Interviewer: The target is NADPH-dependent 7-cyano-7-deazaguanine reductase from Aquifex aeolicus.

Its sequence is: MEAKEKKYGEIEIEKAQLEAWPNPNPERDYMIEITFPEFTCLCPRSGYPDFATIKIRYIPDKYIVELKSLKLWLNKFRNRYISHEAATNEIYQALYDLLKPRFLEVVGDFHPRGNVHTVVRVRSDENYG

The starting minibinder is: QAYDIKDGEYRVSARAFLRLFRKVRYEAEEGRYEEEKKRLKAIMRKDLGPNISAERYLELANAGERIVMSEEDFEFVVRLLKEFGLAQ

Co-folded model of the target and the binder:
């Protein structure tokens, strides 16, 4: 018996786009930290699910990300065949382009597979280094 | 005050400098100010170190810390600060 109709959550995720809202305190330099603990995508070699905690840290300039849109947008990856490195970099680039933040770091902390633990870290400035 | 000269030292606010670097970086992504970006990065590495953390950045900016630099670098940085509307 094949389902002919998508569930509410499936439709909502398909329509999701990242949204930016005005930074309410553009005169201050402050850190926003967002943790998304239930990230999943599919291994491009095996097709098995990969699981990760996505950690996002940024110092906003003009814009902040709307959290519901971020949640839904991240859930789009659950049916994507994508490597740990590519997924983390795609999330980073999407947020960087949307928010144009003063600083952005995205960490993909993937659950161990075969005794290998991968943590991918992408930062806007080496700064600052 | 984004910059001053005090006790013979050429000083730029860490907050202003890092905001300038950010703006110049975005211009460099459009193919403008690429050499200026390189020079600002070199000044940053010399004075703040190559791997300043986001937490350290916030500490410096919120504390009102200043970056001491050579007169040549100061003139360069101040010119860009004014150009980008970050100083008068």
């Amino acid at each position: 018996m094949e389902a002919k109709e998508k569930k509410y959550g499936e439709i909502e995720i398909e329509k999701a786009q990242l949204e930016a809202w005005p930074n309410p305190n553009p005169e201050r330099d402050y850190m926003i930290e967002i943790t998304f603990p239930e990230f999943t995508c599919l291994c491009p070699r095996s097709g098995y699910p990969d699981f990760a905690t996505i950690k996002i840290r940024y110092i906003p300039d003009k814009y902040i990300v709307e959290l519901k849109s971020l949640k839904l947008w991240l859930n789009k990856f659950r049916n994507r065949y994508i490597s740990h490195e590519a997924a983390t970099n795609e999330i980073y680039q999407a947020l960087y382009d949307l928010l144009k933040p003063r600083f952005l770091e995205v960490v993909g902390d993937f659950h161990p597979r075969g005794n290998v633990h991968t943590v991918v870290r992408v930062r806007s400035d080496e700064n600052y280094g | 005050q984004a910059y001053d000269i005090k006790d013979g030292e050429y000083r730029v606010s860490a907050r202003a400098f890092l905001r300038l670097f950010r703006k110049v970086r975005y211009e460099a992504e459009e193919g403008r100010y690429e050499e200026e970006k390189k020079r600002l990065k070199a000044i940053m590495r010399k004075d703040l170190g190559p791997n300043i953390s986001a937490e350290r950045y916030l500490e410096l900016a919120n504390a009102g810390e200043r970056i001491v630099m050579s007169e040549e670098d100061f003139e360069f940085v101040v010119r860009l600060l004014k150009e980008f509307g970050l100083a008068q």

Designer: All structures and mutation effects here are inferred from computational predictions, not measured.

Interviewer: The first round is Tyr26→Arg, in the binder's first helix. What happens?

Designer: Predicted affinity is about unchanged. The tyrosine rests against target Tyr96 and Lys100 and hydrogen-bonds to the backbone of Lys100 and Pro101. The arginine variant cannot be placed reliably on the target, so its contacts offer no explanation. The starting design remains our template, the one each round builds on.

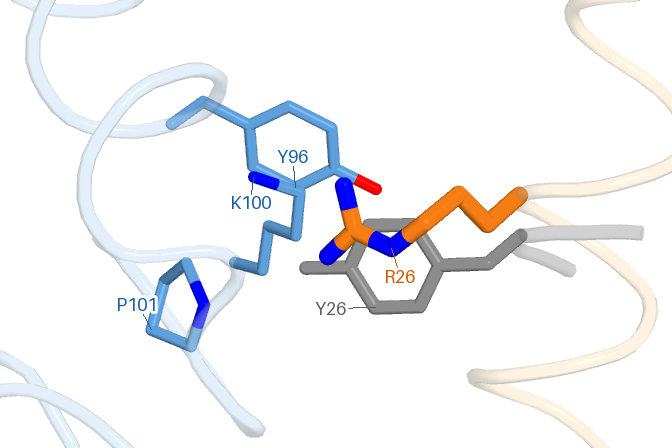
Tyr26→Arg beside target Tyr96, Lys100 and Pro101, with the old side chain gray, the new one orange and target residues blue. Here and below, any dashes link polar atoms that lie close in one sampled model; the discussion ignores those that don't recur across predictions.

Interviewer: What about Leu58→Ala, in the third helix?

Designer: It is predicted to impair binding, so leucine stays. Leu58 lies against target Asp29, Tyr30, Met31 and Ile59. The variant's placement is uncertain, but alanine is probably too short to cover this partly hydrophobic patch.

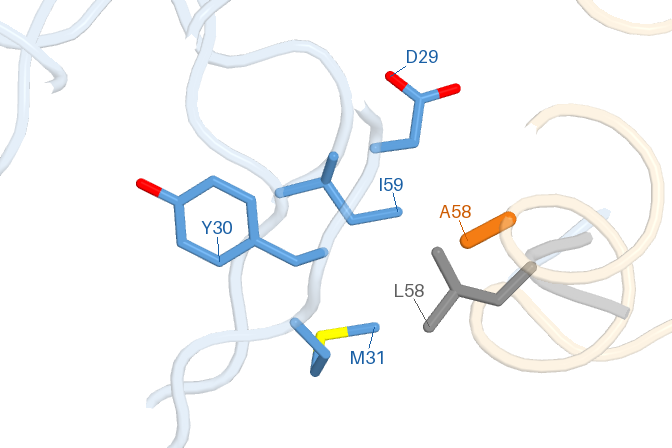
Leu58→Ala with target Asp29, Tyr30, Met31 and Ile59.

Interviewer: And Arg22→Tyr, in the first helix?

Designer: Predicted affinity increases greatly, and this becomes the template. Both side chains lean on target Arg102, but tyrosine plausibly replaces repulsion between two positive charges with an aromatic ring, a good partner for arginine. Binder Arg19 now also meets Arg102, and binder Lys23 gains a salt bridge to target Asp61.

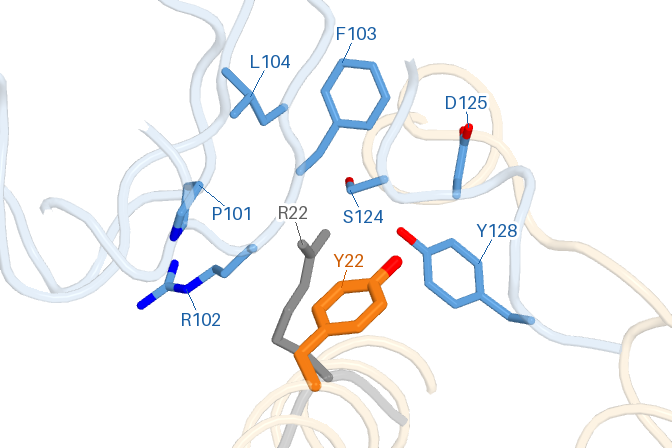
Arg22→Tyr with target Arg102 and surrounding residues, including Pro101, Phe103 and Asp125.

Interviewer: How do Arg15→Lys, Arg19→Glu and Ala54→Leu fare together?

Designer: They come out far behind in the prediction and are dropped. In the template, both arginines form salt bridges with target Asp29, while Ala54 touches target Phe103. No dependable arrangement emerges for the variant. Glutamate may repel Asp29, and leucine may crowd its site, but the three effects cannot be separated.

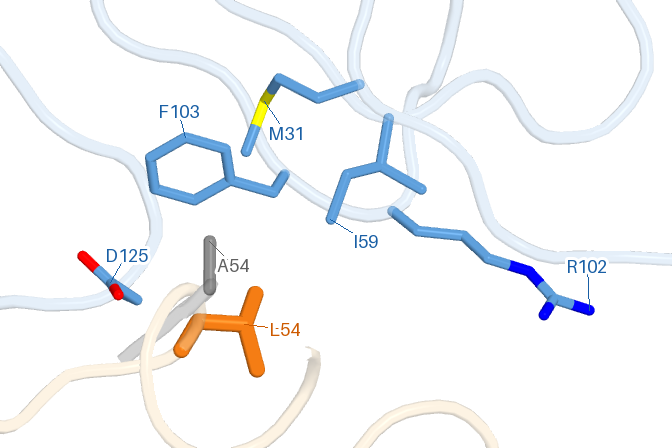
Ala54→Leu with target Met31, Ile59, Arg102, Phe103 and Asp125.

Interviewer: What does Ala54→Val do alone, in the third helix?

Designer: The predicted effect is negative, so the template keeps alanine. Valine reaches target Met31 and Ile59 as well as Phe103, but the position's backbone hydrogen bond to target Asp125 disappears. Elsewhere, new hydrogen bonds form while binder Lys23 loses its salt bridge. The extra hydrophobic contact apparently does not pay for the rearrangement in this template.

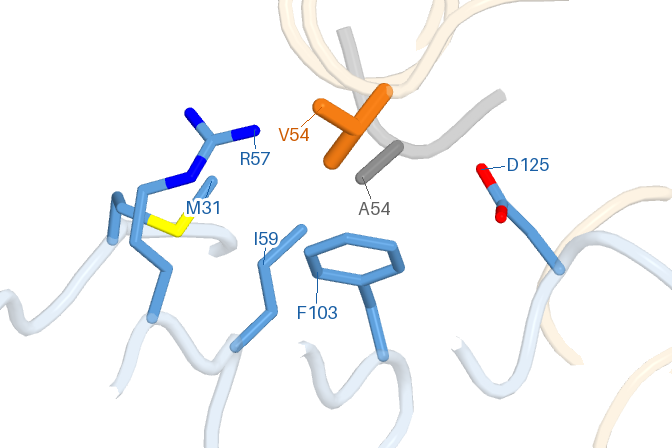
Ala54→Val with target Met31, Arg57, Ile59, Phe103 and Asp125.

Interviewer: And Leu18→Phe, in the first helix?

Designer: It is predicted to stabilize the complex and joins the template. Leucine has no consistent target contact, whereas the larger ring reaches target Ile59 and Arg102. The binder shifts, and its Arg25 gains hydrogen bonds to the backbone of target Pro101 and Arg102, plus contact with Ser124. Some other contacts are lost, but the ring's reach, the new seating or both seem to outweigh that.

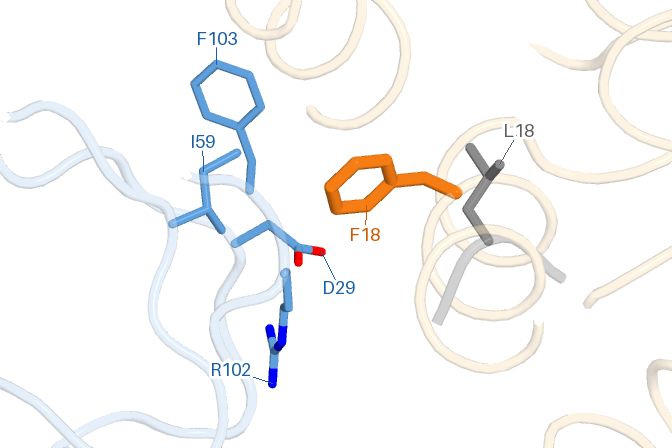
Leu18→Phe with target Asp29, Ile59, Arg102 and Phe103.

Interviewer: What comes of Lys41→Asn, in the second helix?

Designer: It comes out level in the prediction, and lysine stays. Either side chain only grazes target Asn127, which may be why the swap matters little. Elsewhere, binder Phe18 trades its packing for a backbone hydrogen bond to target Tyr128.

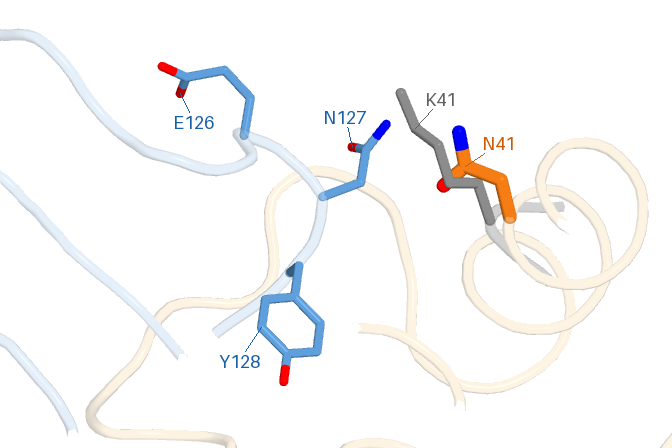
Lys41→Asn with target Glu126, Asn127 and Tyr128.

Interviewer: What does Ala54→Val do with Phe18 in place?

Designer: Predicted affinity holds about steady, so the template is unchanged. Valine keeps target Phe103 and adds Met31 and Tyr128, with a hydrogen bond between its backbone and that of Tyr128. Binder Phe18 loses target Ile59. The effect of valine seems to depend on the rest of the binder.

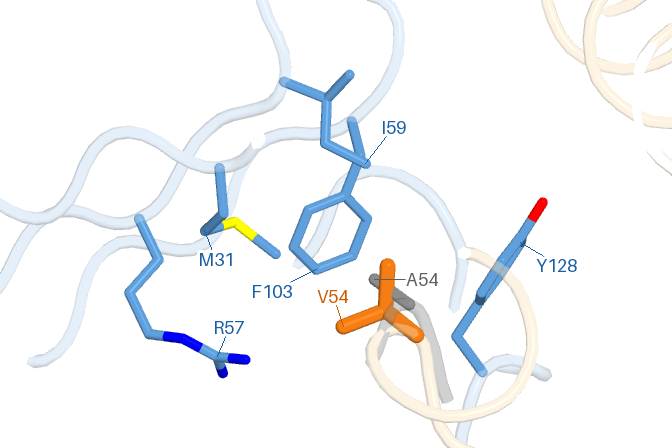
Ala54→Val with target Met31, Arg57, Ile59, Phe103 and Tyr128.

Interviewer: And Tyr26→Arg on this template?

Designer: Predicted affinity decreases, and tyrosine stays. Arginine still lies along target Tyr96 and Lys100, but gives up the packing and backbone hydrogen bond at Pro101. Binder Phe18 also leaves target Ile59 and Arg102, and binder Tyr22 loses its hydrogen bond to Arg102. Neither ring is present in the first round, which may explain the different outcome.

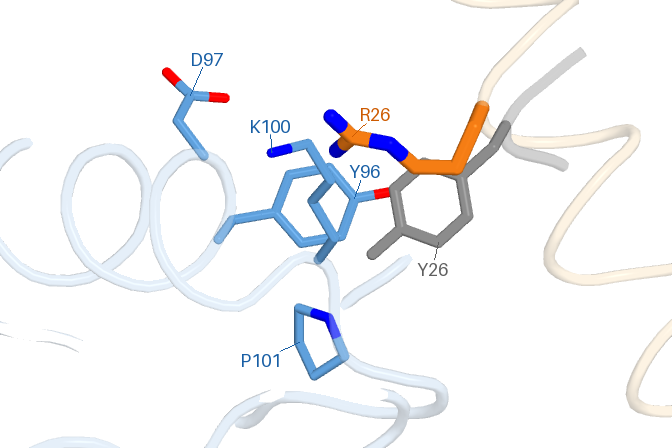
Tyr26→Arg with target Tyr96, Asp97, Lys100 and Pro101.

Interviewer: Suppose Tyr26→Arg comes with Lys41→Arg and Gly85→Lys?

Designer: That set is predicted to destabilize the complex and is not kept. Arg41 gains a salt bridge to target Asp125, while position 85, in a binder loop, makes no lasting contact either way. Arg26 hydrogen-bonds to target Tyr96 but loses Pro101 and sits near the positive charge of Lys100. Binder Phe18 and Tyr22 suffer the same losses as in the previous round, which the new bridge apparently cannot offset.

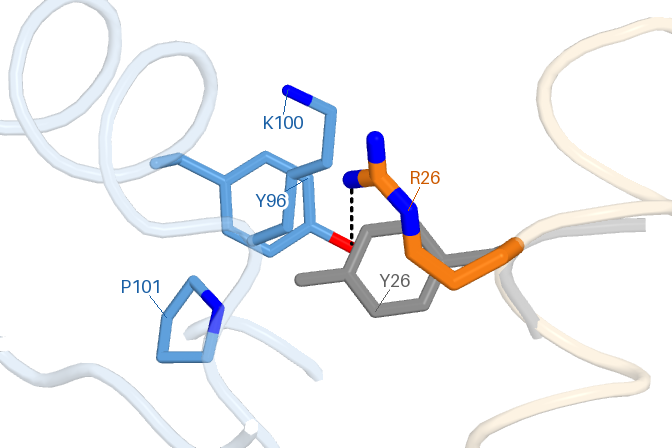
Tyr26→Arg with target Tyr96, Lys100 and Pro101.

Interviewer: How about Arg19→His, Arg25→His and Glu29→Tyr, all in the first helix?

Designer: The predicted effect is strongly negative, so the template stands. His19 makes only a hydrogen bond to target Asp29, where arginine forms a salt bridge and also reaches the Glu27 backbone. His25 keeps a hydrogen bond to target Tyr96 but loses the Asp125 salt bridge and the backbone bonds to Pro101 and Arg102. Binder Tyr29 hydrogen-bonds to target Gln93 instead of Tyr96, and the binder shifts. Histidine, shorter and mostly neutral, probably cannot do either arginine's job, though no mutation is isolated here.

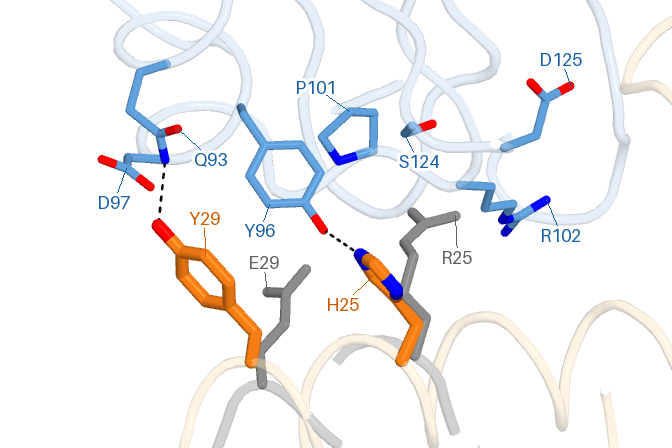
Arg25→His and Glu29→Tyr with target residues including Gln93, Tyr96, Pro101, Arg102 and Asp125.

Interviewer: What happens with Tyr22→Glu, Arg25→Asn and Asn62→Asp?

Designer: Predicted affinity decreases sharply, and none is carried forward. In the template, Tyr22 both touches and hydrogen-bonds to target Asp61 and Arg102, Arg25 pairs with target Asp125, and Asn62 brushes target Asp29. The variant's position is too uncertain to interpret. Adding negative charge near two aspartates while removing the partner of another is a plausible cause.

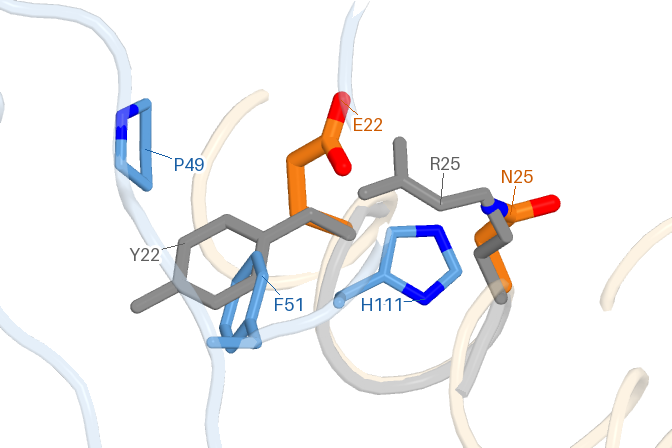
Arg25→Asn and Tyr22→Glu, with the old binder overlaid on the new pose, near target Pro49, Phe51 and His111.

Interviewer: And Gln1→Gly, at the binder's amino terminus?

Designer: The predicted effect is neutral, and glutamine stays. Neither residue steadily engages the target, and the contact changes elsewhere seem to balance out.

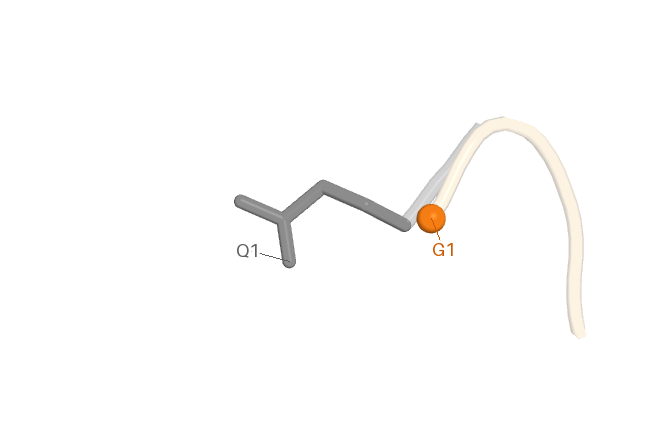
Gln1→Gly, with no target residue near enough to draw.

Interviewer: What about Phe21→Met, Tyr26→Arg and Ala54→Val together?

Designer: They are predicted to improve binding, and all three enter the template. In the first helix, Phe21 rests on target Asp125, whereas methionine just skims Asn127. Arg26 retains only target Lys100, and Val54 adds target Met31 to Phe103. Binder Tyr22 loses its hydrogen bond to target Arg102 but picks up Pro101 and the Lys100 backbone, while binder Arg19 settles against Arg102 again.

These contacts do not clearly explain the gain. Neither Arg26 nor Val54 helps alone, and Met21 is never tried alone, so the credit belongs to the combination.

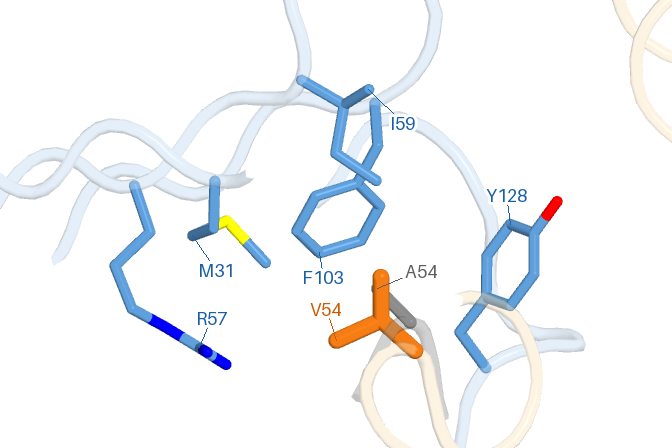
Ala54→Val with target Met31, Arg57, Ile59, Phe103 and Tyr128.

Interviewer: Which design leads overall?

Designer: This template, which comes out far ahead of the start in the prediction and has a confidently modelled interface. It carries Leu18→Phe, Phe21→Met, Arg22→Tyr, Tyr26→Arg and Ala54→Val.

Its sequence is: QAYDIKDGEYRVSARAFFRLMYKVRREAEEGRYEEEKKRLKAIMRKDLGPNISVERYLELANAGERIVMSEEDFEFVVRLLKEFGLAQ

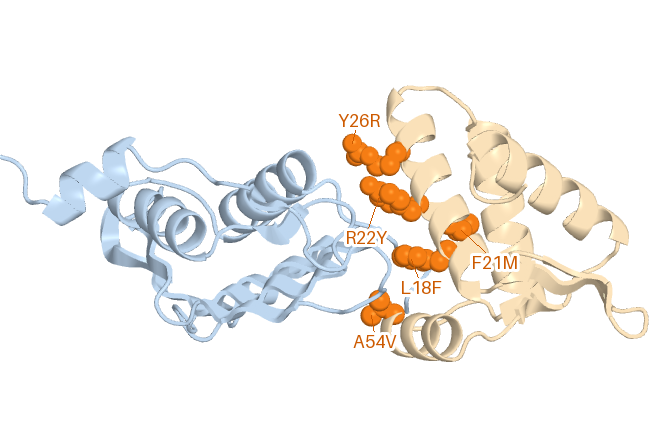
The whole final complex, with the target pale blue, the binder pale orange and side chains that differ from the start as orange spheres.

Interviewer: So what does this target want from a binder?

Designer: The predictions favor aromatic rings on the first helix. The clearest case is tyrosine at 22, against target Asp61, Pro101 and Arg102. Phenylalanine at 18 also helps, though its partners vary and it ends up on target Tyr128.

Around those rings they favor long, charged side chains: arginines at 15 and 19 for target Asp29, and at 25 for target Asp125, Tyr96 and the nearby backbone. That evidence comes from contacts and combined mutations. Binder Glu29 adds a hydrogen bond to target Tyr96.

On the third helix they favor hydrophobic cover for target Met31, Ile59 and Phe103, with leucine at 58 and alanine or valine at 54, depending on context. Binder Glu55 pairs with target Arg57, and binder Tyr57 hydrogen-bonds to target Asp29, though neither is varied.

They disfavor alanine at 58, arginine at 22, and combinations that shorten Arg25 or put acidic side chains beside the target's aspartates. Positions 21, 26 and 54 are best judged together, since mutations that are neutral or harmful alone can belong to a set predicted to improve binding.